# Substitutions in a nanobody against an AB hydrolase-1 domain-containing protein

Target, from Pentapetalae: MERRKHFVLVHGAGHGAWCWYKVATLLKSAGHKVTALDMAASGLHPKRVEELRDISDYFEPLMEFMKSLPPEERVILVGHSMGGLCNSVAMERFPEKISSAVFATAIMPGPDLSFTAIREEYARQMNPNMDSQYTFDNGPDNPPTSLLFGPDYMSMQLYQLSPTEDLTLAMLLLRPRPMKRAPVSWRLPRVTSDIVNCHLLVGA

Starting nanobody binder, numbered sequentially: QVQLVETGGGLVQPGGSLRLSCTASGFDLIFYPNTWYRQAPGKQRELVAVIEAFIVITNYTDSVRGRFTISRDNTKNMVYLQMNSLKPEDTAVYYCNVPPWKSWGQGTQVTVSS

Predicted starting complex, target first:
């Protein structure tokens, strides 16, 4: 296959490399190389969220992976939600190793999914007071420091259009995500203006 | 000092426009959903607009949909509410917040009258 690519998949908040199992399978079946990473405190990563000093610790696994790539290798970076922020930092630091980047708002691959329908449903049900659990490690006079998605948020927002099996797996593997500052040395993208909403679809 | 400060309110005529700003200090807005609430005299504080953490997905209460736009500038650590086609019923004190944090600023007064 003349167009073999290397995809690097970065999960969104609360998730881990596990969330890509269908997408990774489809991409491998199409002849591509696939690497799905756990960010710190995510998936099988040994650190807990309270061990992260700032958001740079969260992204360290991607940065170390990018450093380890041979100089001639270029990858397609795919980031979901919070993972899109990770991709932006990697693109700034390793532009020569990234052939393109995909920023996704959803990770529900399938021929029957409509991006418009997913976006409209997600937006209609967006409710900041849903049942997610927050940690206030700096006390109540400061913003929360981590977030664990609640069952209602997962079922009604993130997995509303997903098969029940996917929601069940996610509830077993979900971990808290950090709400930590970026170091001053980081140049965060203008997420509201720089991240293109896209739905990663891998058709047969 | 960790805080959210609202600015940009004022007196406008019906049909006019205002842009509210919210400046965050001590934390980064991108990691939280950002919200605008408003409270009219004698009424409960109501959610007006929401922008999701990390991504540009927004929602609005029905009475402002199509007239108000929420946006975020991560380089300035600010969230905005562009209010167009203002009506007298939009008169309220407007607050920004990052749920579920229960700390509220002073807000900014918007008054729409002829």
């Amino acid at each position: 296959m003349e167009r073999r690519k290397h995809f690097v998949l970065v999960h969104g908040a609360g998730h881990g490399a596990w969330c890509w199992y269908k997408v990774a399978t489809l991409l491998k079946s199409a002849g591509h190389k696939v690497t799905a990473l756990d960010m710190a405190a995510s998936g099988l990563h040994p650190k807990r969220v309270e061990e992260l000093r700032d958001i740079s610790d969260y992204f360290e696994p991607l940065m170390e992976f990018m450093k380890s790539l041979p100089p001639e290798e270029r990858v397609i970076l795919v980031g979901h939600s919070m993972g899109g922020l990770c991709n932006s930092v990697a693109m700034e630091r390793f532009p020569e190793k990234i052939s393109s980047a995909v920023f996704a708002t959803a990770i529900m691959p399938g021929p029957d999914l409509s991006f418009t329908a997913i976006r409209e449903e997600y937006a209609r049900q967006m409710n900041p007071n849903m049942d997610s659990q927050y940690t206030f490690d700096n006390g109540p006079d400061n913003p929360p420091t981590s977030l664990l998605f609640g069952p209602d948020y997962m079922s009604m927002q993130l997995y509303q259009l997903s098969p029940t099996e996917d929601l069940t797996l996610a509830m077993l593997l979900l971990r808290p995500r950090p709400m930590k500052r970026a170091p001053v040395s980081w140049r965060l993208p203008r997420v509201t203006s720089d991240i293109v909403n896209c739905h990663l679809l891998v058709g047969a | 000092q960790v805080q959210l400060v609202e600015t940009g309110g004022g007196l406008v005529q019906p049909g006019g426009s205002l842009r509210l700003s919210c400046t965050a200090s001590g934390f980064d807005l991108i990691f939280y959903p950002n919200t605008w609430y408003r409270q009219a005299p004698g009424k409960q504080r109501e959610l007006v607009a929401v922008i999701e953490a990390f991504i540009v997905i927004t929602n609005y209460t029905d009475s402002v949909r199509g007239r108000f736009t929420i946006s975020r500038d991560n380089t300035k650590n600010m969230v905005y509410l562009q209010m167009n086609s203002l009506k007298p019923e939009d008169t309220a004190v407007y607050y920004c917040n990052v749920p579920p944090w229960k700390s509220w600023g002073q807000g900014t007064q918007v008054t729409v009258s002829s």

All structures and outcomes here come from computational prediction, not from experiment.

## P100Y

Binder P100, in CDR3, rests against target Y134. Is P100Y predicted to make the binder stickier?

Result: No, less sticky. Tyrosine adds hydrogen bonds to the backbone of target N129 and M130, but contacts with target P128, R181 and P189 disappear elsewhere. Proline's compact, rigid ring may position the loop better.

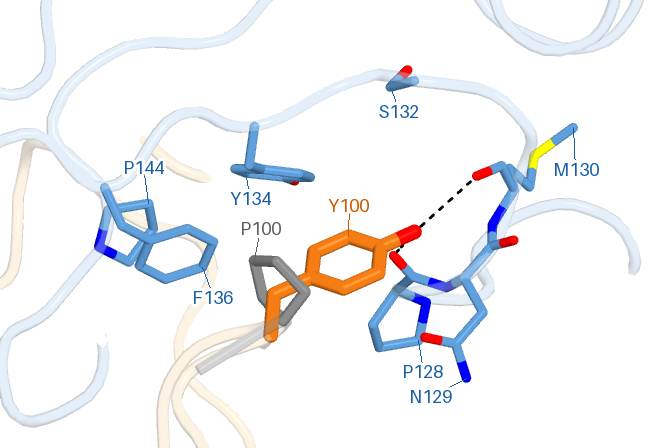
P100Y near target N129, M130 and Y134, with the old side chain gray, the new one orange and the target blue. These views use one predicted model apiece and draw its polar contacts as dashes; the text follows the consensus of the predictions, so the two can differ.

## V50F/F54M/V56P/N59I

In CDR2, V50 touches target M126 and P128, and F54 touches target S81, M82, L85 and R177. V56 and N59 hydrogen-bond to target R119 and A123, respectively. Is the mutant predicted to bind more strongly or more weakly than the starting design?

Result: More strongly, so it becomes the best design so far. The pose shifts: F50 and I59 meet target R119, while framework Y37 reaches target A123 and M126. M54 keeps most of phenylalanine's contacts, and P56 only grazes the target. Added nonpolar packing may help, but no single substitution can be credited.

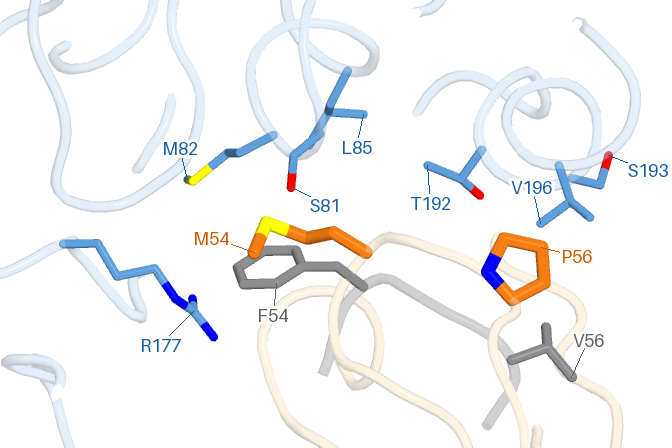
F54M and V56P with target M82, L85, R177, T192, S193 and V196.

## P33S

Binder P33, in CDR1, lies against target P128. Is complex formation predicted to be favoured or disfavoured by P33S?

Result: Favoured, and S33 is carried forward. Serine keeps that contact, and binder F50 gains one with target A123. Such small changes do not clearly explain the improvement.

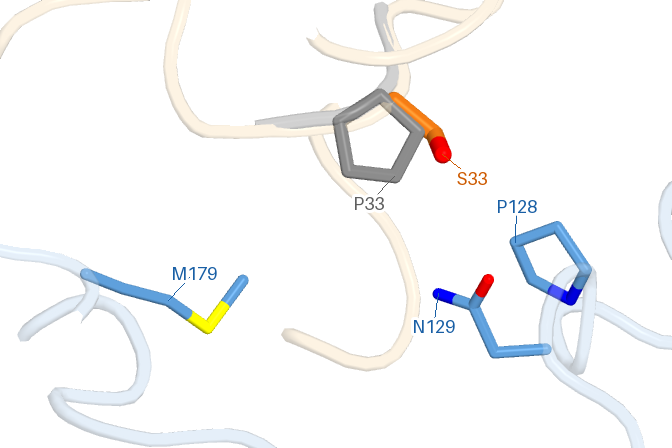
P33S beside target P128, N129 and M179.

## F31Y/F50T

Binder F31 nestles against target I55, L85 and K180, and its backbone hydrogen-bonds to target R177. Binder F50 covers target R119, A123 and P128. Would you keep this mutant or drop it?

Result: Drop it; predicted binding suffers greatly. No reliable pose emerges. A hydroxyl at 31 may suit its greasy surroundings poorly, or threonine may leave a gap at 50.

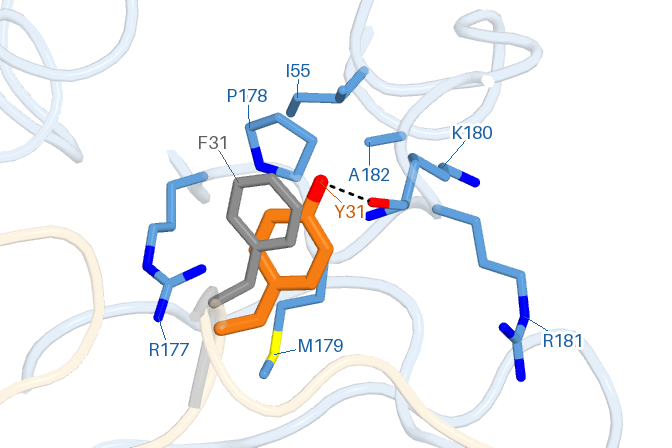
F31Y with target I55 and R177 through A182.

## I30V

Binder I30, in CDR1, only brushes target L85 and L188. Would I30V help or hurt the predicted interaction?

Result: Neither, really, so I30 stays. Valine still grazes target L188. Removing one carbon probably costs little at such a loose contact.

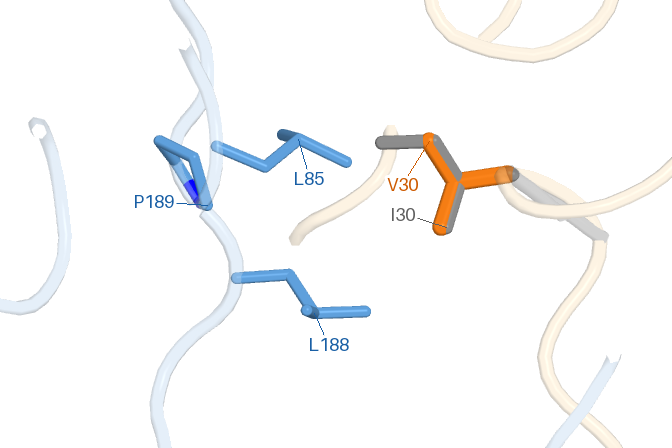
I30V near target L85, L188 and P189.

## S33D/W101Y

Binder S33 touches target P128. W101, in CDR3, lies along target D141, N142 and P143 and hydrogen-bonds to the backbone of target P140 and N142. Is this mutant predicted to be stickier?

Result: No, far less sticky. The binder adopts a different pose, where D33 forms a salt bridge with target R181 and Y101 meets target V184. The new charge pair apparently cannot replace the original interface.

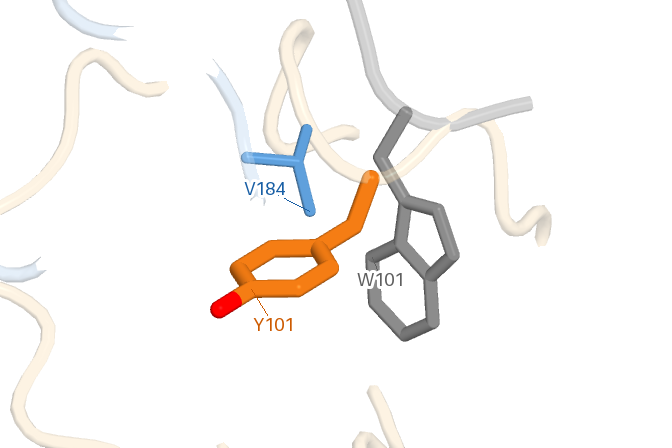
W101Y near target V184, with the old binder laid onto the new pose.

## W101Y

Here only W101 changes, the residue that grips the target's P140–P143 loop. Is the mutant a stronger or weaker predicted binder than the best design so far?

Result: A much weaker one. The pose again changes, with Y101 touching target V184 and hydrogen-bonding to its backbone. This substitution is damaging even without S33D, probably because tyrosine cannot reproduce tryptophan's broad ring and hydrogen-bond geometry.

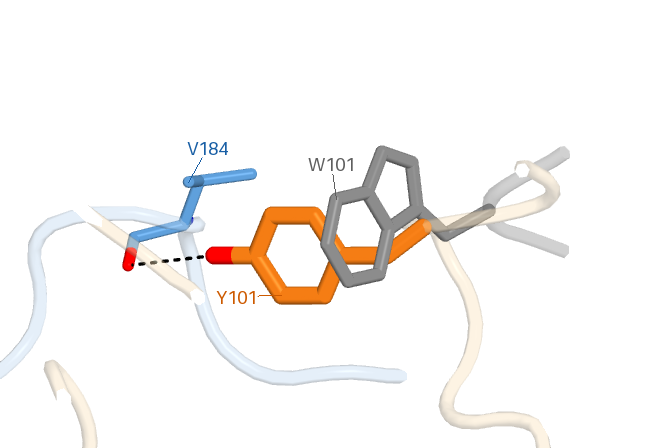
W101Y alone beside target V184, with the old binder superimposed on the new pose.

## I59Y

Binder I59 sits against target T116, R119 and E120. Does the prediction favour or disfavour complex formation with I59Y?

Result: Strongly disfavoured. The binder docks differently, placing Y59 against target Y134, F136 and P144. The ring may be too bulky for the original site.

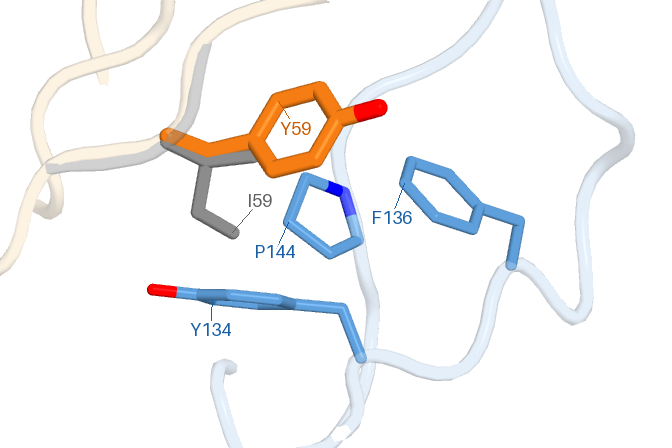
I59Y with target Y134, F136 and P144, the old binder overlaid on the new pose.

## I30L

Binder I30 is still in light contact with target L85 and L188. Would you keep I30L or drop it?

Result: Either way; predicted binding doesn't shift, and I30 remains. Leucine fits more closely against both target residues, to no evident benefit. With I30V, this suggests a position tolerant of different aliphatic shapes.

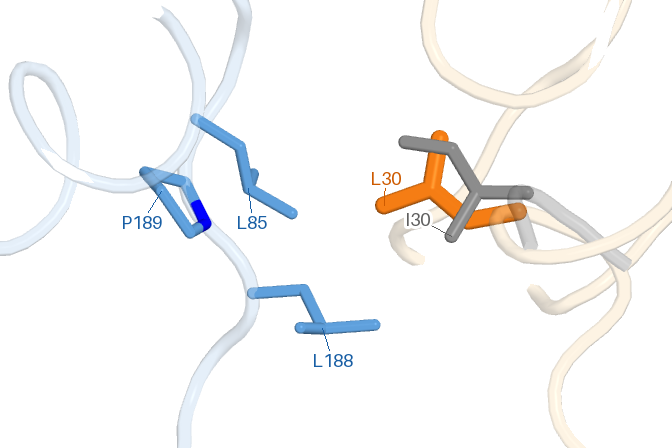
I30L beside target L85, L188 and P189.

## G26A/F27I/Y32F/P56I

In CDR1, G26 skims target R181 and F27 touches target P143. Y32 contacts target P143, P144 and M179, hydrogen-bonding to the backbone of the latter two. Binder P56 has no consistent partner. Would these substitutions help or hurt predicted binding?

Result: Hurt, greatly. A26 stays peripheral, I27 keeps target P143 and I56 reaches target V191, but F32 loses target P143 and both hydrogen bonds. The missing hydroxyl is a plausible cause, although it is not tested alone.

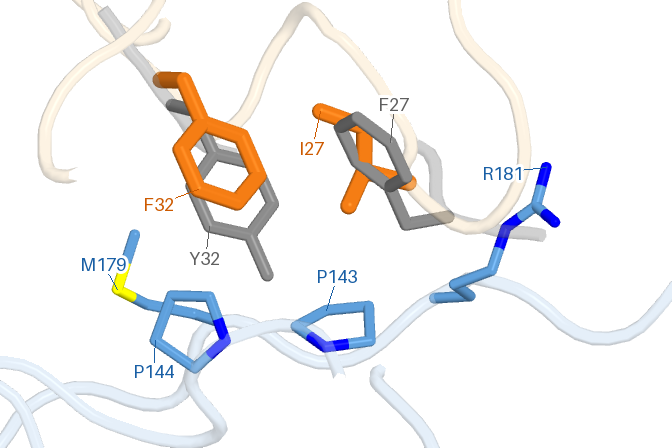
Y32F and F27I with target P143, P144, M179 and R181.

## I55L/I59V

Binder I55 lightly touches target T105 and I107, while I59 contacts target T116, R119 and E120. Does this pair make the binder stickier in the prediction?

Result: No, about equally sticky, and neither is adopted. L55 settles against target S81 and T105, while V59 retains only target T116. Both changes may be tolerated, or a gain may offset a loss.

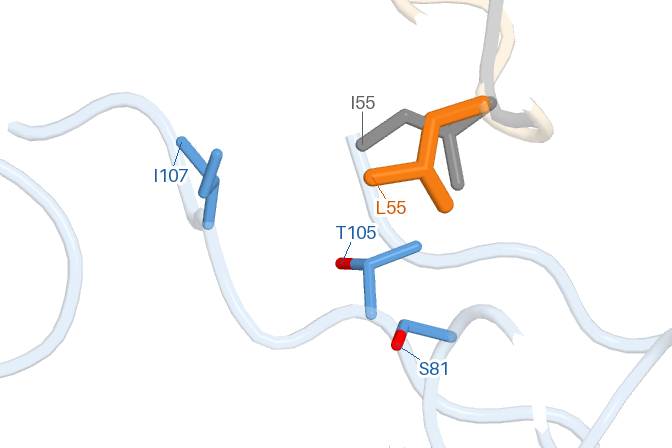
I55L near target S81, T105 and I107.

## P99V

Binder P99, in CDR3, rests on target M126 and P128. Is P99V expected to give a stronger or weaker binder than the best design so far?

Result: A weaker one. Valine loses target M126, and binder W101 loses its hydrogen bonds to target P140 and N142. Proline probably holds the loop in a shape that aims the tryptophan.

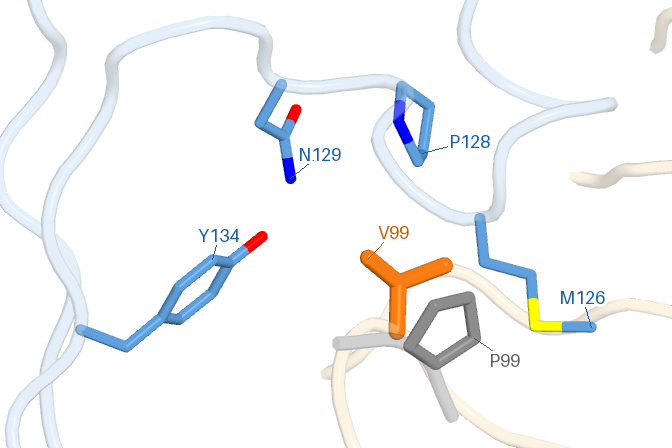
P99V with target M126, P128, N129 and Y134.

## M54F/K102R

Binder M54 touches target M82 and R177, and K102, in CDR3, makes no lasting contact. Is predicted complex formation favoured or disfavoured by this pair?

Result: Favoured, and both are carried forward. The restored F54 adds target S81 and L85, R102 reaches target M126, and binder W101 gains target F136. Fuller packing at either site could be responsible.

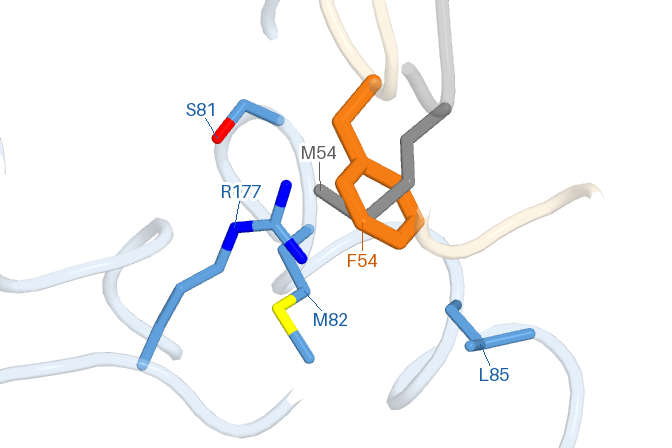
M54F among target S81, M82, L85 and R177.

## S33D/F54S

Binder S33 now just grazes target P128 and N129, while F54 fits against target S81, M82, L85 and R177. Would you keep this mutant or drop it?

Result: Drop it; predicted binding falls sharply. D33 hydrogen-bonds to target N129, but S54 makes only faint contact, and binder I30 and F31 lose target L85 and M82, respectively. Emptying a hydrophobic site probably hurts, though the added charge may also contribute.

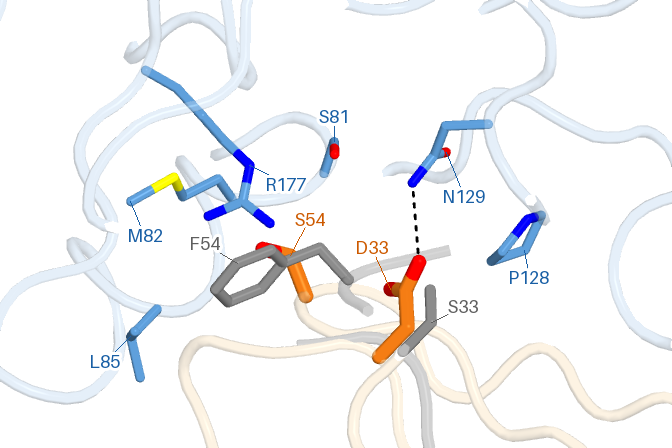
F54S and S33D with target S81, M82, L85, P128, N129 and R177.

## F50Y/P100L

Binder F50 touches target P128, and P100 touches target Y134. Would F50Y/P100L help or hurt the modelled interaction?

Result: Hurt, greatly. Y50 adds target R119 and A123, and L100 adds target F136 and P144. However, binder F31 loses target M82 and L85, and binder Y32 loses target P143. As with P100Y, local gains may displace CDR1, though the two substitutions are not separated here.

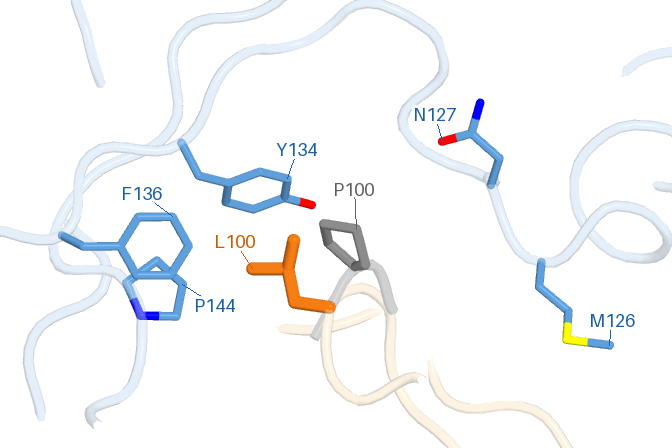
P100L near target M126, Y134, F136 and P144.

## What this target wants from a binder

The best design overall carries P33S/V50F/V56P/N59I/K102R, with F54 restored. It has a confidently modelled interface and is predicted to bind far better than the starting nanobody.

Final sequence: QVQLVETGGGLVQPGGSLRLSCTASGFDLIFYSNTWYRQAPGKQRELVAFIEAFIPITIYTDSVRGRFTISRDNTKNMVYLQMNSLKPEDTAVYYCNVPPWRSWGQGTQVTVSS

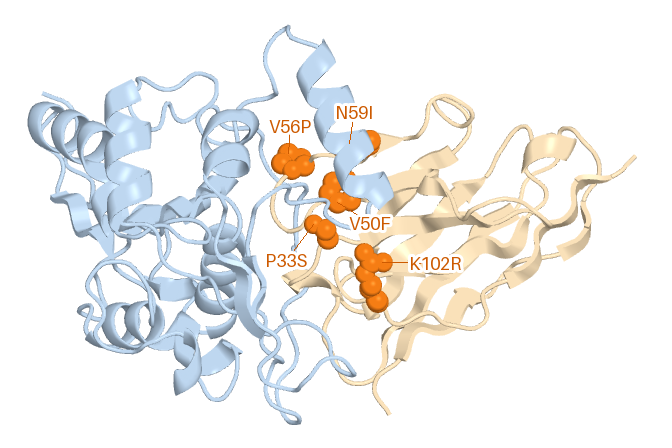
The final complex, with the target pale blue, the binder pale orange and side chains that differ from the start as orange spheres.

The clearest preferences in the predictions lie in CDR3: tryptophan at binder position 101 for the target's P140–P143 loop, and prolines at 99 and 100 against target M126, P128 and Y134.

On evidence from combined substitutions, the predictions also favour large hydrophobic side chains at binder positions 31 and 54, around target M82 and L85. They favour Y32 hydrogen-bonding to the backbone of target P144, F50 against target P128, and R102 near target M126.

Binder position 59 appears to suit a modest aliphatic side chain, and serine is preferred to proline at 33. Position 30 accepts isoleucine, valine or leucine.

The predictions argue against tyrosine at binder positions 59 or 101 and against replacing the CDR3 prolines. Aspartate at 33 and serine at 54 appear only in much weaker predicted binders. Above all, avoid adding contacts at one position at the expense of established ones elsewhere.